# Designing an antibody Fv against a Ner DNA-binding domain

The target is the Ner winged helix-turn-helix DNA-binding domain-containing protein, or possibly one domain of it: MNEKSASKKASPKDWHRADIVAAVRKAGWSLRKLAKHHGYACATQLTVALDRPWPKGERLIAEAIGTDAQTIWPSRYADKDTTGSNKRNCQQGNRKAA

The starting Fv, with heavy (H:) and light (L:) chains each numbered sequentially, is: VH: QVQLVQSGAEVKKPGASVKVSCKASGYTFTGYGMHWVRQAPGQRPEWMGWISSTGRVTKYSQKFQDRVNLTRDTSASTVFMELINLRFEDTAIYYCIRSLGGYPWGQGTLVTVSS VL: EIVLTQSPLSLPVTLGQPASISCRSSQDLRDPGGNTDLNWFQQRPGQSPRRLIYKVSNRDSGVPDRFSGSGSGTDFTLRISRVEAEDIGVYYCMQDLQHPLTFGQGTRLEIK

This is the structural model for those sequences.
């Protein structure tokens, strides 16, 4: 257990590693199976996404769970406040600023 | 088997809009995002954008961000790409591509912009 | 944006002979998971592109073993050990390390 790890991010509500693993399991996967499914030679390669930023690995995990990477790791996406190539879809991304 | 079946060819005038559909089958639709690319005659494929498996997140090429909108309808297993304010240089074949998982492509939709 | 540069852009080849296509990336394509995110696609005349190779050297299911990929860093090669008539088409390298996905210019393989 490491309460200091949570305080290092100054924020936000990234899912706990155990909750991510549990969600992958509840969706009928494991990180090992998911890695093999996507052609990773080493079955542990997707666990790197749990430890540090990796947009592609994050999407693979989020899609397996049925959510979005920024829902799982808000802290990794908070620093990208740009309207350049990224837009929120539907209600979030297309809402006009009043 | 994974299939992405796109709507038919369209002929449009400059300034008009086009909305191309991409109906998915043969896989769990909600488990994968979707890319859109276009390919002008004799050119390489050009990435236009991506919509997440949930439909809540989109990313657009800077070139198209003001003119392209991606949406998805889970009940119909369909993704849509709308391109507005069409120009002659928008004449191309437009493809949907399932994100990751082998990158299956739709059959393509020819959009011709002519006066 | 990652730029991929292919050479040659046109590749006439005799049936049964080997063919080699190069792709150079403007930056390293290694991902944090320890793979290199470089793919090869084949587009036969009148068809949608089909992936042949992923992660530099892995053949997709159903791809003949006469196709092979190699490379590291920023330099990658697709090889066809013995060209067959069905191999006619345009070959693209593509990176999926990051958005936007980007493609090389394409190499047109023709039988001479």
């Amino acid at each position: 257990m490491n309460e200091k790890s949570a305080s290092k991010k100054a924020s936000p509500k990234d899912w706990h590693r155990a909750d991510i693993v549990a969600a992958v399991r509840k969706a009928g996967w494991s990180l090992r199976k998911l890695a093999k499914h996507h052609g990773y030679a080493c079955a542990t390669q997707l666990t790197v996404a749990l430890d540090r930023p990796w947009p592609k690995g994050e999407r693979l995990i989020a899609e397996a769970i049925g959510t979005d990477a920024q829902t799982i790791w808000p802290s990794r996406y908070a620093d990208k406040d740009t309207t350049g190539s990224n837009k929120r879809n539907c209600q979030q991304g297309n809402r006009k600023a009043a | 088997q994974v299939q992405l079946v796109q709507s038919g060819a369209e002929v449009k005038k400059p300034g008009a809009s086009v909305k191309v559909s991409c109906k998915a089958s043969g896989y769990t639709f909600t488990g994968y995002g979707m890319h859109w690319v276009r390919q002008a005659p004799g050119q390489r494929p050009e990435w236009m954008g991506w919509i997440s498996s949930t439909g809540r997140v989109t990313k657009y090429s800077q070139k198209f961000q003001d003119r392209v909108n991606l949406t998805r309808d889970t009940s119909a297993s369909t993704v849509f790409m709308e391109l507005i304010n069409l120009r002659f240089e928008d004449t191309a074949i437009y493809y949907c591509i399932r994100s990751l998982g082998g990158y299956p492509w739709g059959q393509g939709t020819l959009v011709t912009v002519s006066s | 944006e990652i730029v991929l540069t292919q050479s040659p852009l046109s590749l006439p080849v005799t049936l049964g002979q080997p063919a080699s296509i190069s792709c150079r990336s403007s930056q390293d394509l290694r991902d944090p998971g320890g793979n290199t995110d470089l793919n090869w696609f084949q587009q036969r005349p009148g068809q949608s592109p089909r992936r042949l190779i992923y992660k530099v050297s892995n053949r997709d299911s159903g791809v003949p073993d006469r196709f092979s990929g190699s490379g590291s860093g920023t330099d990658f090669t697709l090889r066809i050990s013995r060209v067959e008539a069905e191999d006619i088409g345009v070959y693209y390298c593509m990176q999926d390390l990051q958005h936007p996905l980007t493609f090389g210019q394409g190499t047109r393989l023709e039988i001479k």

All structures and effects described here come from computation, and none from experiment.

## The CDR-H3 and CDR-L1 loops

What happens with G to Q at position H:101 and D to Y at position L:37? H:G101 only grazes target H38, while L:D37 forms a salt bridge with target K56. The mutant is predicted to bind far worse. It has no reliable modelled pose, so its contacts cannot be read. Removing the charge that pairs with K56 is a plausible cause, but either substitution could be responsible.

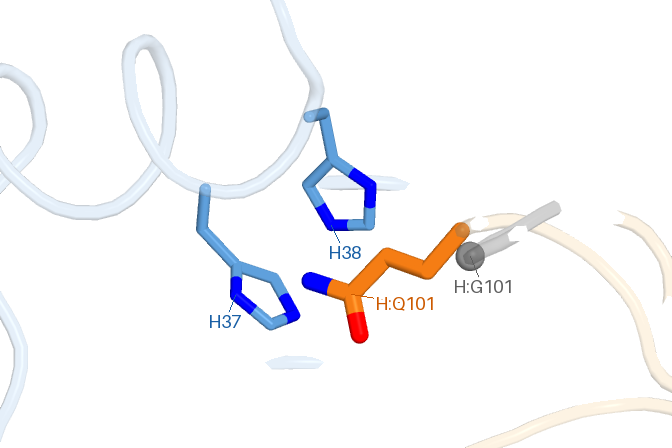
G to Q at H:101, overlaid on the earlier pose near target H37 and H38, with the old side chain gray, the new one orange and target residues blue. Only one of the repeated predictions is pictured each time, with dashes for its possible hydrogen bonds; the description keeps to bonds found in a majority of the models.

How does the design respond to S to V at position H:53 and L to P at position H:100? The serine lightly brushes target E63 and T67, and the leucine rests on target L60. This mutant comes out behind in the prediction. H:V53 meets target E63 and G66, and H:P100 meets target H38 and L60, but the pose shifts and backbone hydrogen bonds from H:G33 to target E63 and from L:P32 to target R52 disappear. Proline may constrain the loop unhelpfully.

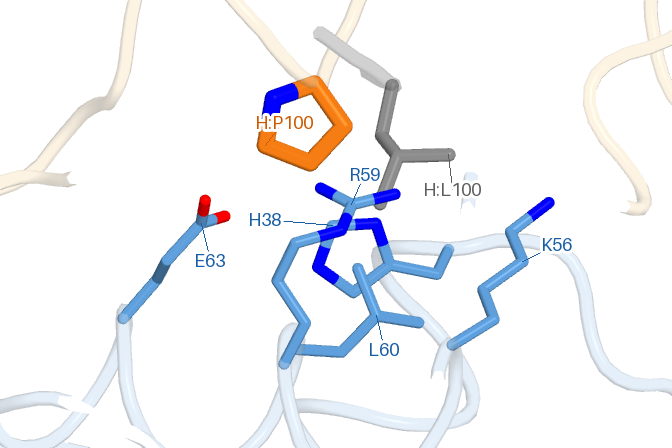
L to P at H:100, with target H38, K56, R59, L60 and E63.

What about T to Q at position H:58 with D to M at position L:31? H:T58 lies against target N89, and L:D31 against target W54. The result is a much poorer predicted binder. The glutamine finds no lasting partner, the methionine touches target Y40 and W54, and L:P32 loses its bond to target R52. Methionine cannot complement nearby target K56, which may matter, though the two substitutions are not separated.

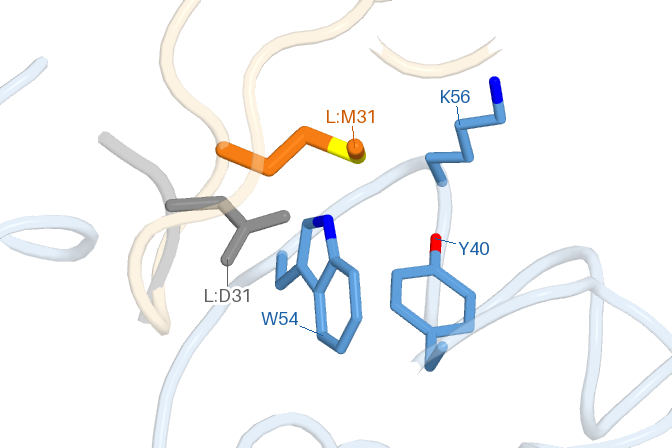
D to M at L:31, with target Y40, W54 and K56.

## The light-chain loops and CDR-H2

What follows from K to H at position L:55 and H to Y at position L:99? L:K55 hydrogen-bonds to the backbone of target H38 and lies along G39 and Y40, close to the like charge of target K56. L:H99 leans on target R59. The mutant is far inferior by the score. L:H55 bonds to the backbone of target G39 instead, L:Y99 adds a hydrogen bond to R59, and the L:P32 bond to target R52 goes. The lysine's reach may be worth more than relief from charge repulsion.

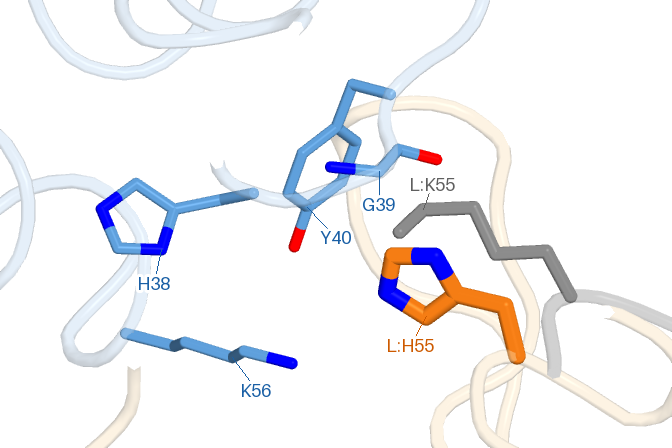
K to H at L:55, with target H38, G39, Y40 and K56.

How do V to G at position H:57 and P to Y at position L:32 fare? The valine sits against target D68 and Q70. The proline contacts target W54 and makes a backbone hydrogen bond to target R52. Predicted binding is worse. L:Y32 keeps only W54, and H:G57 hardly reaches D68. Some contacts form elsewhere, but H:R56 loses its salt bridge to D68 and H:W50 leaves target R59. Both substitutions could loosen their loops, since glycine adds flexibility and proline had restricted it.

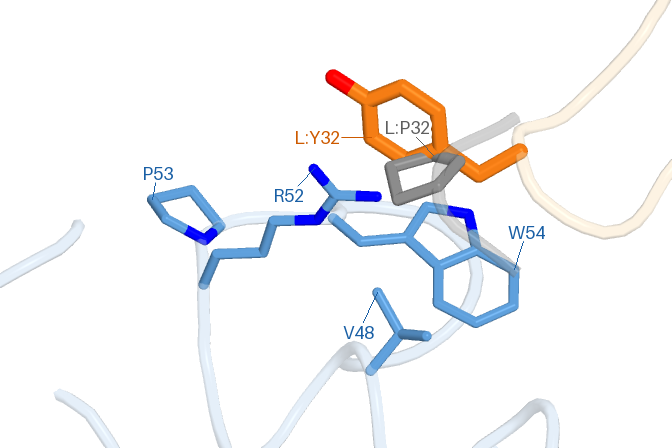
P to Y at L:32, with target V48, R52, P53 and W54.

What is the effect of S to L at position H:52 and D to Y at position L:31? H:S52 donates a hydrogen bond to target D68, and L:D31 touches target W54. The prediction puts this mutant far behind. No trustworthy pose emerges. Leucine cannot replace the serine's bond, and both new side chains are bulkier, so lost bonding or crowding could be the cause.

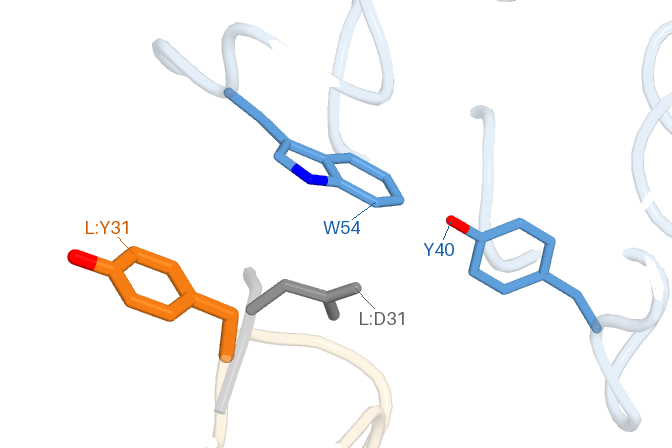
D to Y at L:31, overlaid on the earlier pose, with target Y40 and W54.

What does T to R at position H:54 do alone? The threonine nestles against target T67 and D68 and hydrogen-bonds to D68. The mutant is predicted to bind far worse, and its placement on the target is uncertain. Although arginine might seem a natural partner for aspartate, this spot probably needs a short side chain with a well-placed hydroxyl.

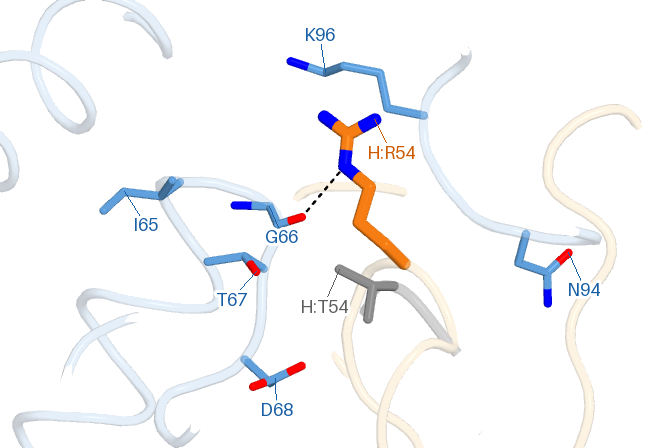
T to R at H:54, with target I65, G66, T67 and D68 among the residues drawn.

And what does D to E at position L:31 do alone? The aspartate's contact is with target W54. This mutant is a better predicted binder and becomes the best design so far. The glutamate retains W54, lies against target Y40 and hydrogen-bonds to it, and forms a salt bridge with target K56. One extra methylene apparently brings the negative charge within reach of both. As the pose adjusts, the L:P32 backbone switches from target R52 to Q45, and L:G33 gives up its own bond to Q45.

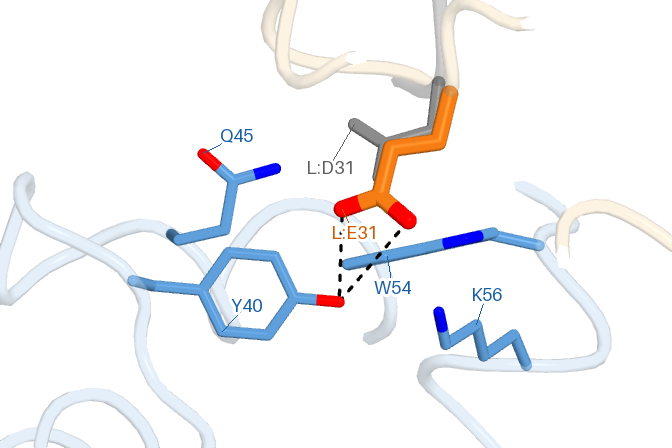
D to E at L:31, with target Y40, Q45, W54 and K56.

## The heavy-chain loops and CDR-L3

With L:E31 carried forward, what comes of G to D at position H:31 and R to G at position H:56? H:G31 sits at the fringe of target E63, and H:R56 forms a salt bridge with target D68. By the score, the mutant is far inferior. Neither new residue makes more than a glancing contact, and H:T54 no longer sits snugly against D68. Losing the salt bridge while placing an acid near E63 probably suits this acidic patch poorly.

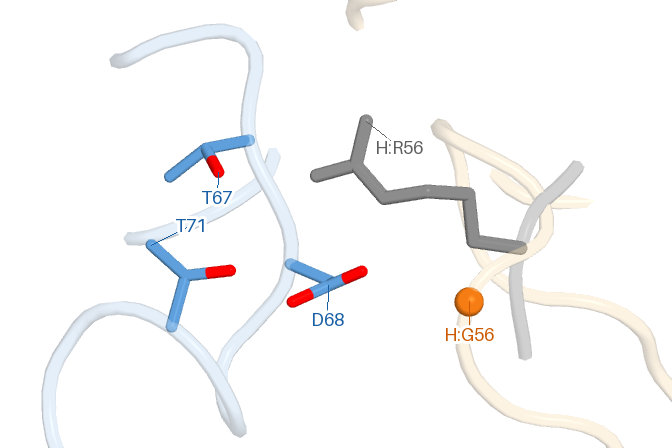
R to G at H:56, with target T67, D68 and T71.

Does anything change with T to H at position H:58 and H to Q at position L:99? In the best design so far, the threonine has no persistent contact and the histidine rests on target R59. The prediction is about level, and the substitutions are not kept. H:H58 skims target Q91, L:Q99 skims R59, and H:S53 settles against target E63. Both positions may be peripheral, or small effects may cancel.

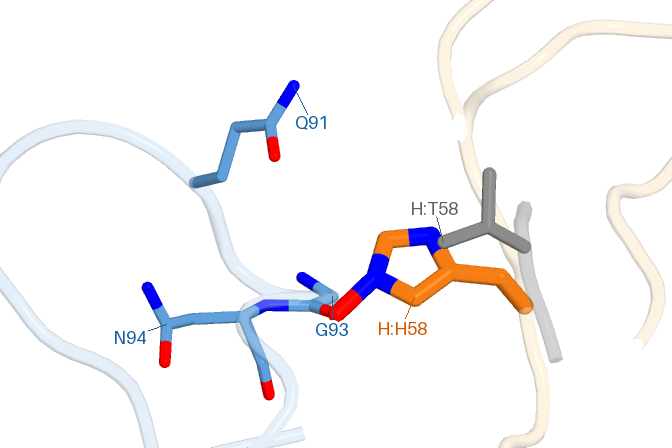
T to H at H:58, with target Q91, G93 and N94.

Where do S to Y at position H:53 and R to K at position H:56 lead? The serine is only marginally in contact with target E63 and T67, whereas the arginine pairs with target D68. The mutant comes out far behind in the prediction. H:Y53 just brushes target G66 and D68, and H:K56 fails to reproduce the salt bridge. Positive charge alone may be insufficient without arginine's length and forked tip, although the tyrosine could share the blame.

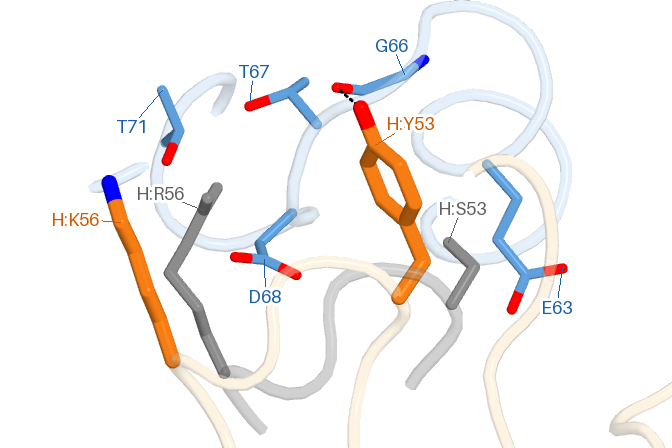
R to K at H:56 and S to Y at H:53, with target E63, G66, T67, D68 and T71.

How about S to A at position H:53 with D to S at position L:96? H:S53 makes the same faint contacts, and L:D96 forms a salt bridge with target K56. This is a poorer predicted binder. The alanine still grazes target E63, but L:S96 makes only slight contact with K56. The missing salt bridge is the likelier explanation.

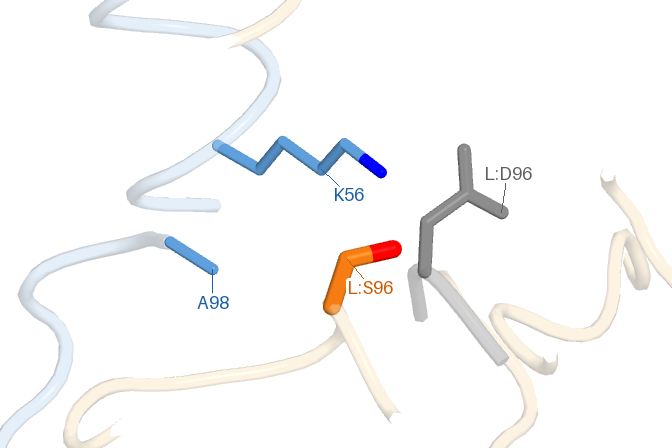
D to S at L:96, with target K56 and A98.

## CDR-H3 and the light-chain face

What results from L to F at position H:100 and N to S at position L:35? The leucine touches target L60, and the asparagine touches target Y40. The mutant is superior by the score and takes over as the best design so far. H:F100 spreads across target H38, K56, L60 and E63, while L:S35 stays against Y40. The broad ring probably covers this helical surface more fully than leucine does, though the serine may also contribute.

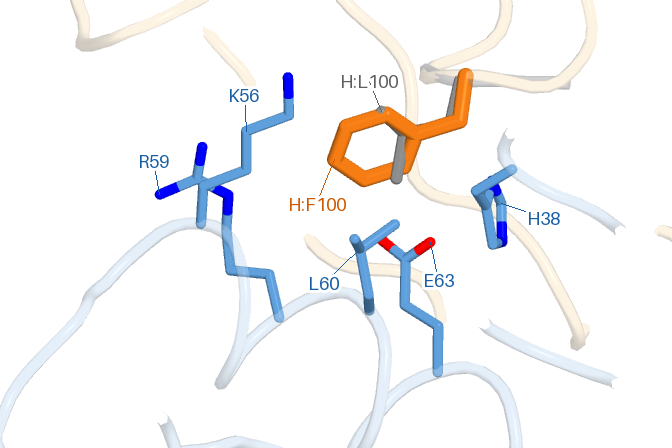
L to F at H:100, with the old binder overlaid on the new pose, beside target H38, K56, R59, L60 and E63.

With that pair retained, how do R to S at position L:30 and P to L at position L:32 perform? The arginine has no regular partner. The proline lies on target W54, with its backbone bonded to target Q45. Predicted binding is much worse. L:S30 also lacks a partner, and L:L32 touches target W54, N86 and K87 but loses Q45. In the shifted pose, the bonds from H:G33 to target E63 and from H:S52 to target D68 are gone. Proline may hold its loop in a shape that lets both chains seat together.

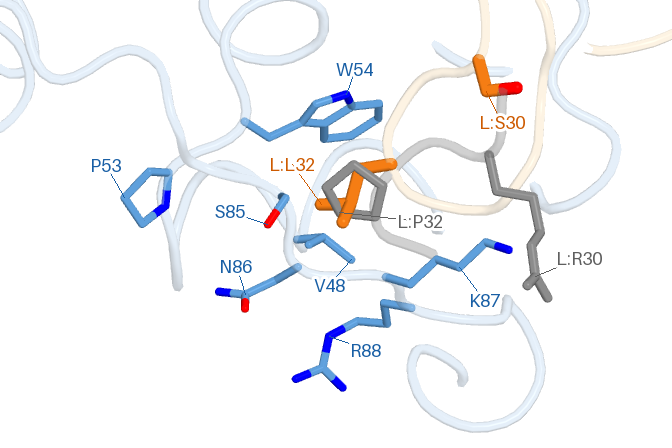
P to L at L:32 and R to S at L:30, with target V48, P53, W54, N86 and K87 among the residues drawn.

What happens when G to I at position H:101 accompanies G to S at position L:33? H:G101 has no consistent contact at this stage, and L:G33 just skirts target Q45 and R52. The mutant is predicted to bind better and is now the best design so far. H:I101 fits against target H37 and H38. L:S33 contacts target Q45 and W54, with a backbone hydrogen bond to Q45. L:S35 also bonds to Q45, and L:P32 returns to target R52. Both new side chains seem to occupy space that glycine left empty, so neither can take sole credit.

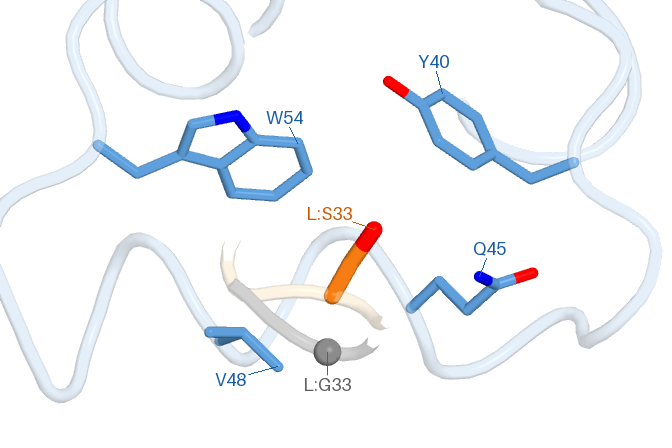
G to S at L:33, with the old binder overlaid on the new pose, beside target Y40, Q45, V48 and W54.

From that design, what do Y to R at position H:32 and E to L at position L:31 bring? The tyrosine hydrogen-bonds to target H37, and the glutamate engages target Y40, W54 and K56. The mutant is a far poorer predicted binder. The Fv adopts a different pose, with H:R32 faintly touching target D68 and T71, and L:L31 against target D19. Leucine can make neither the glutamate's hydrogen bond nor its salt bridge, which may help dislodge the Fv.

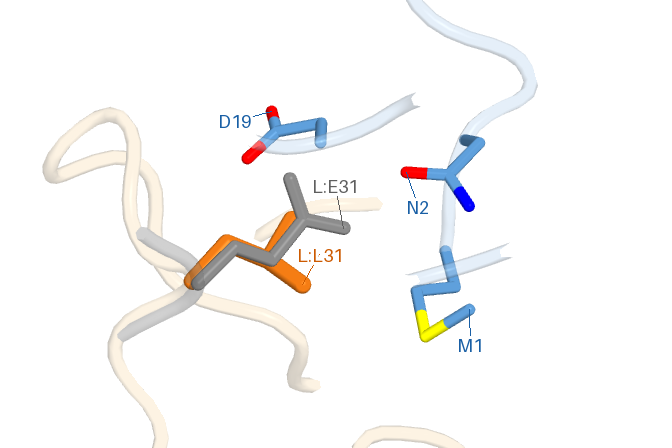
E to L at L:31, with the old binder overlaid on the new pose, beside target M1, N2 and D19.

What is the outcome of K to H at position L:55 with D to W at position L:96? The lysine bonds to the target H38 backbone and lies along G39 and Y40, and the aspartate pairs with target K56. The prediction leaves this mutant far behind. In a changed pose, L:H55 hydrogen-bonds to K56 and the G39 backbone, while L:W96 rests on target R59 and bonds to it through the backbone. These contacts probably cannot make up for the lost salt bridge and H38 bond.

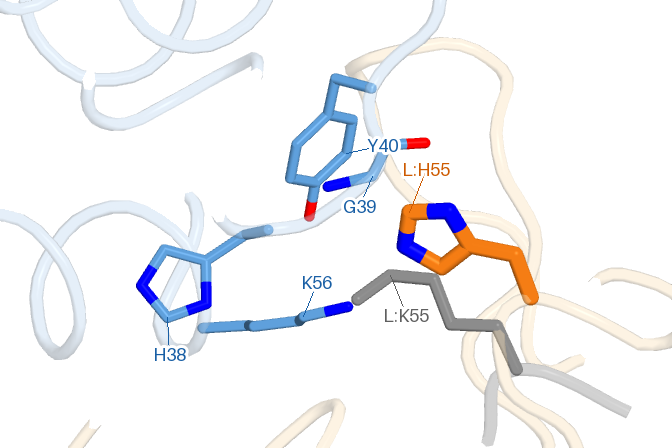
K to H at L:55, with target H38, G39, Y40 and K56.

## The whole interface

The best design overall carries L to F at H:100, G to I at H:101, D to E at L:31, G to S at L:33 and N to S at L:35. It is predicted to bind far better than the starting Fv, and its interface is modelled with confidence.

Its sequence is: VH: QVQLVQSGAEVKKPGASVKVSCKASGYTFTGYGMHWVRQAPGQRPEWMGWISSTGRVTKYSQKFQDRVNLTRDTSASTVFMELINLRFEDTAIYYCIRSFIGYPWGQGTLVTVSS VL: EIVLTQSPLSLPVTLGQPASISCRSSQDLREPSGSTDLNWFQQRPGQSPRRLIYKVSNRDSGVPDRFSGSGSGTDFTLRISRVEAEDIGVYYCMQDLQHPLTFGQGTRLEIK

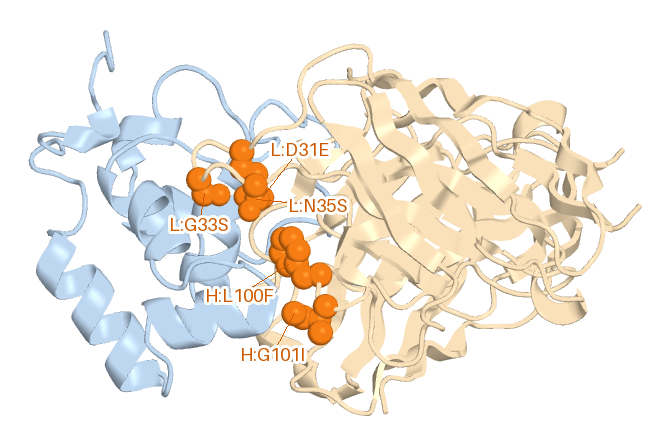
The final complex, with the target pale blue, the binder pale orange and the side chains that differ from the start shown as orange spheres.

The predictions favor acidic side chains around target K56, at L:31, L:37 and L:96. The clearest evidence is at L:31, where glutamate alone improves on aspartate and also reaches target Y40. Around target D68, they favor the small hydroxyl residues H:S52 and H:T54, with H:R56 supplying the salt bridge and H:V57 lying alongside.

Over target H37, H38 and L60, the predictions favor hydrophobic bulk, aromatic at H:100 and branched at H:101. Near target Q45 and W54, they favor serines at L:33 and L:35 beside a retained L:P32. These preferences come from paired substitutions, so individual contributions remain uncertain.

The mutants that fare poorly in the predictions suggest what to avoid: removing the acids around target K56, putting long or bulky side chains at H:52 or H:54, and replacing H:R56, L:P32 or L:K55. A new local contact seldom seems to pay when established hydrogen bonds and salt bridges are lost in exchange.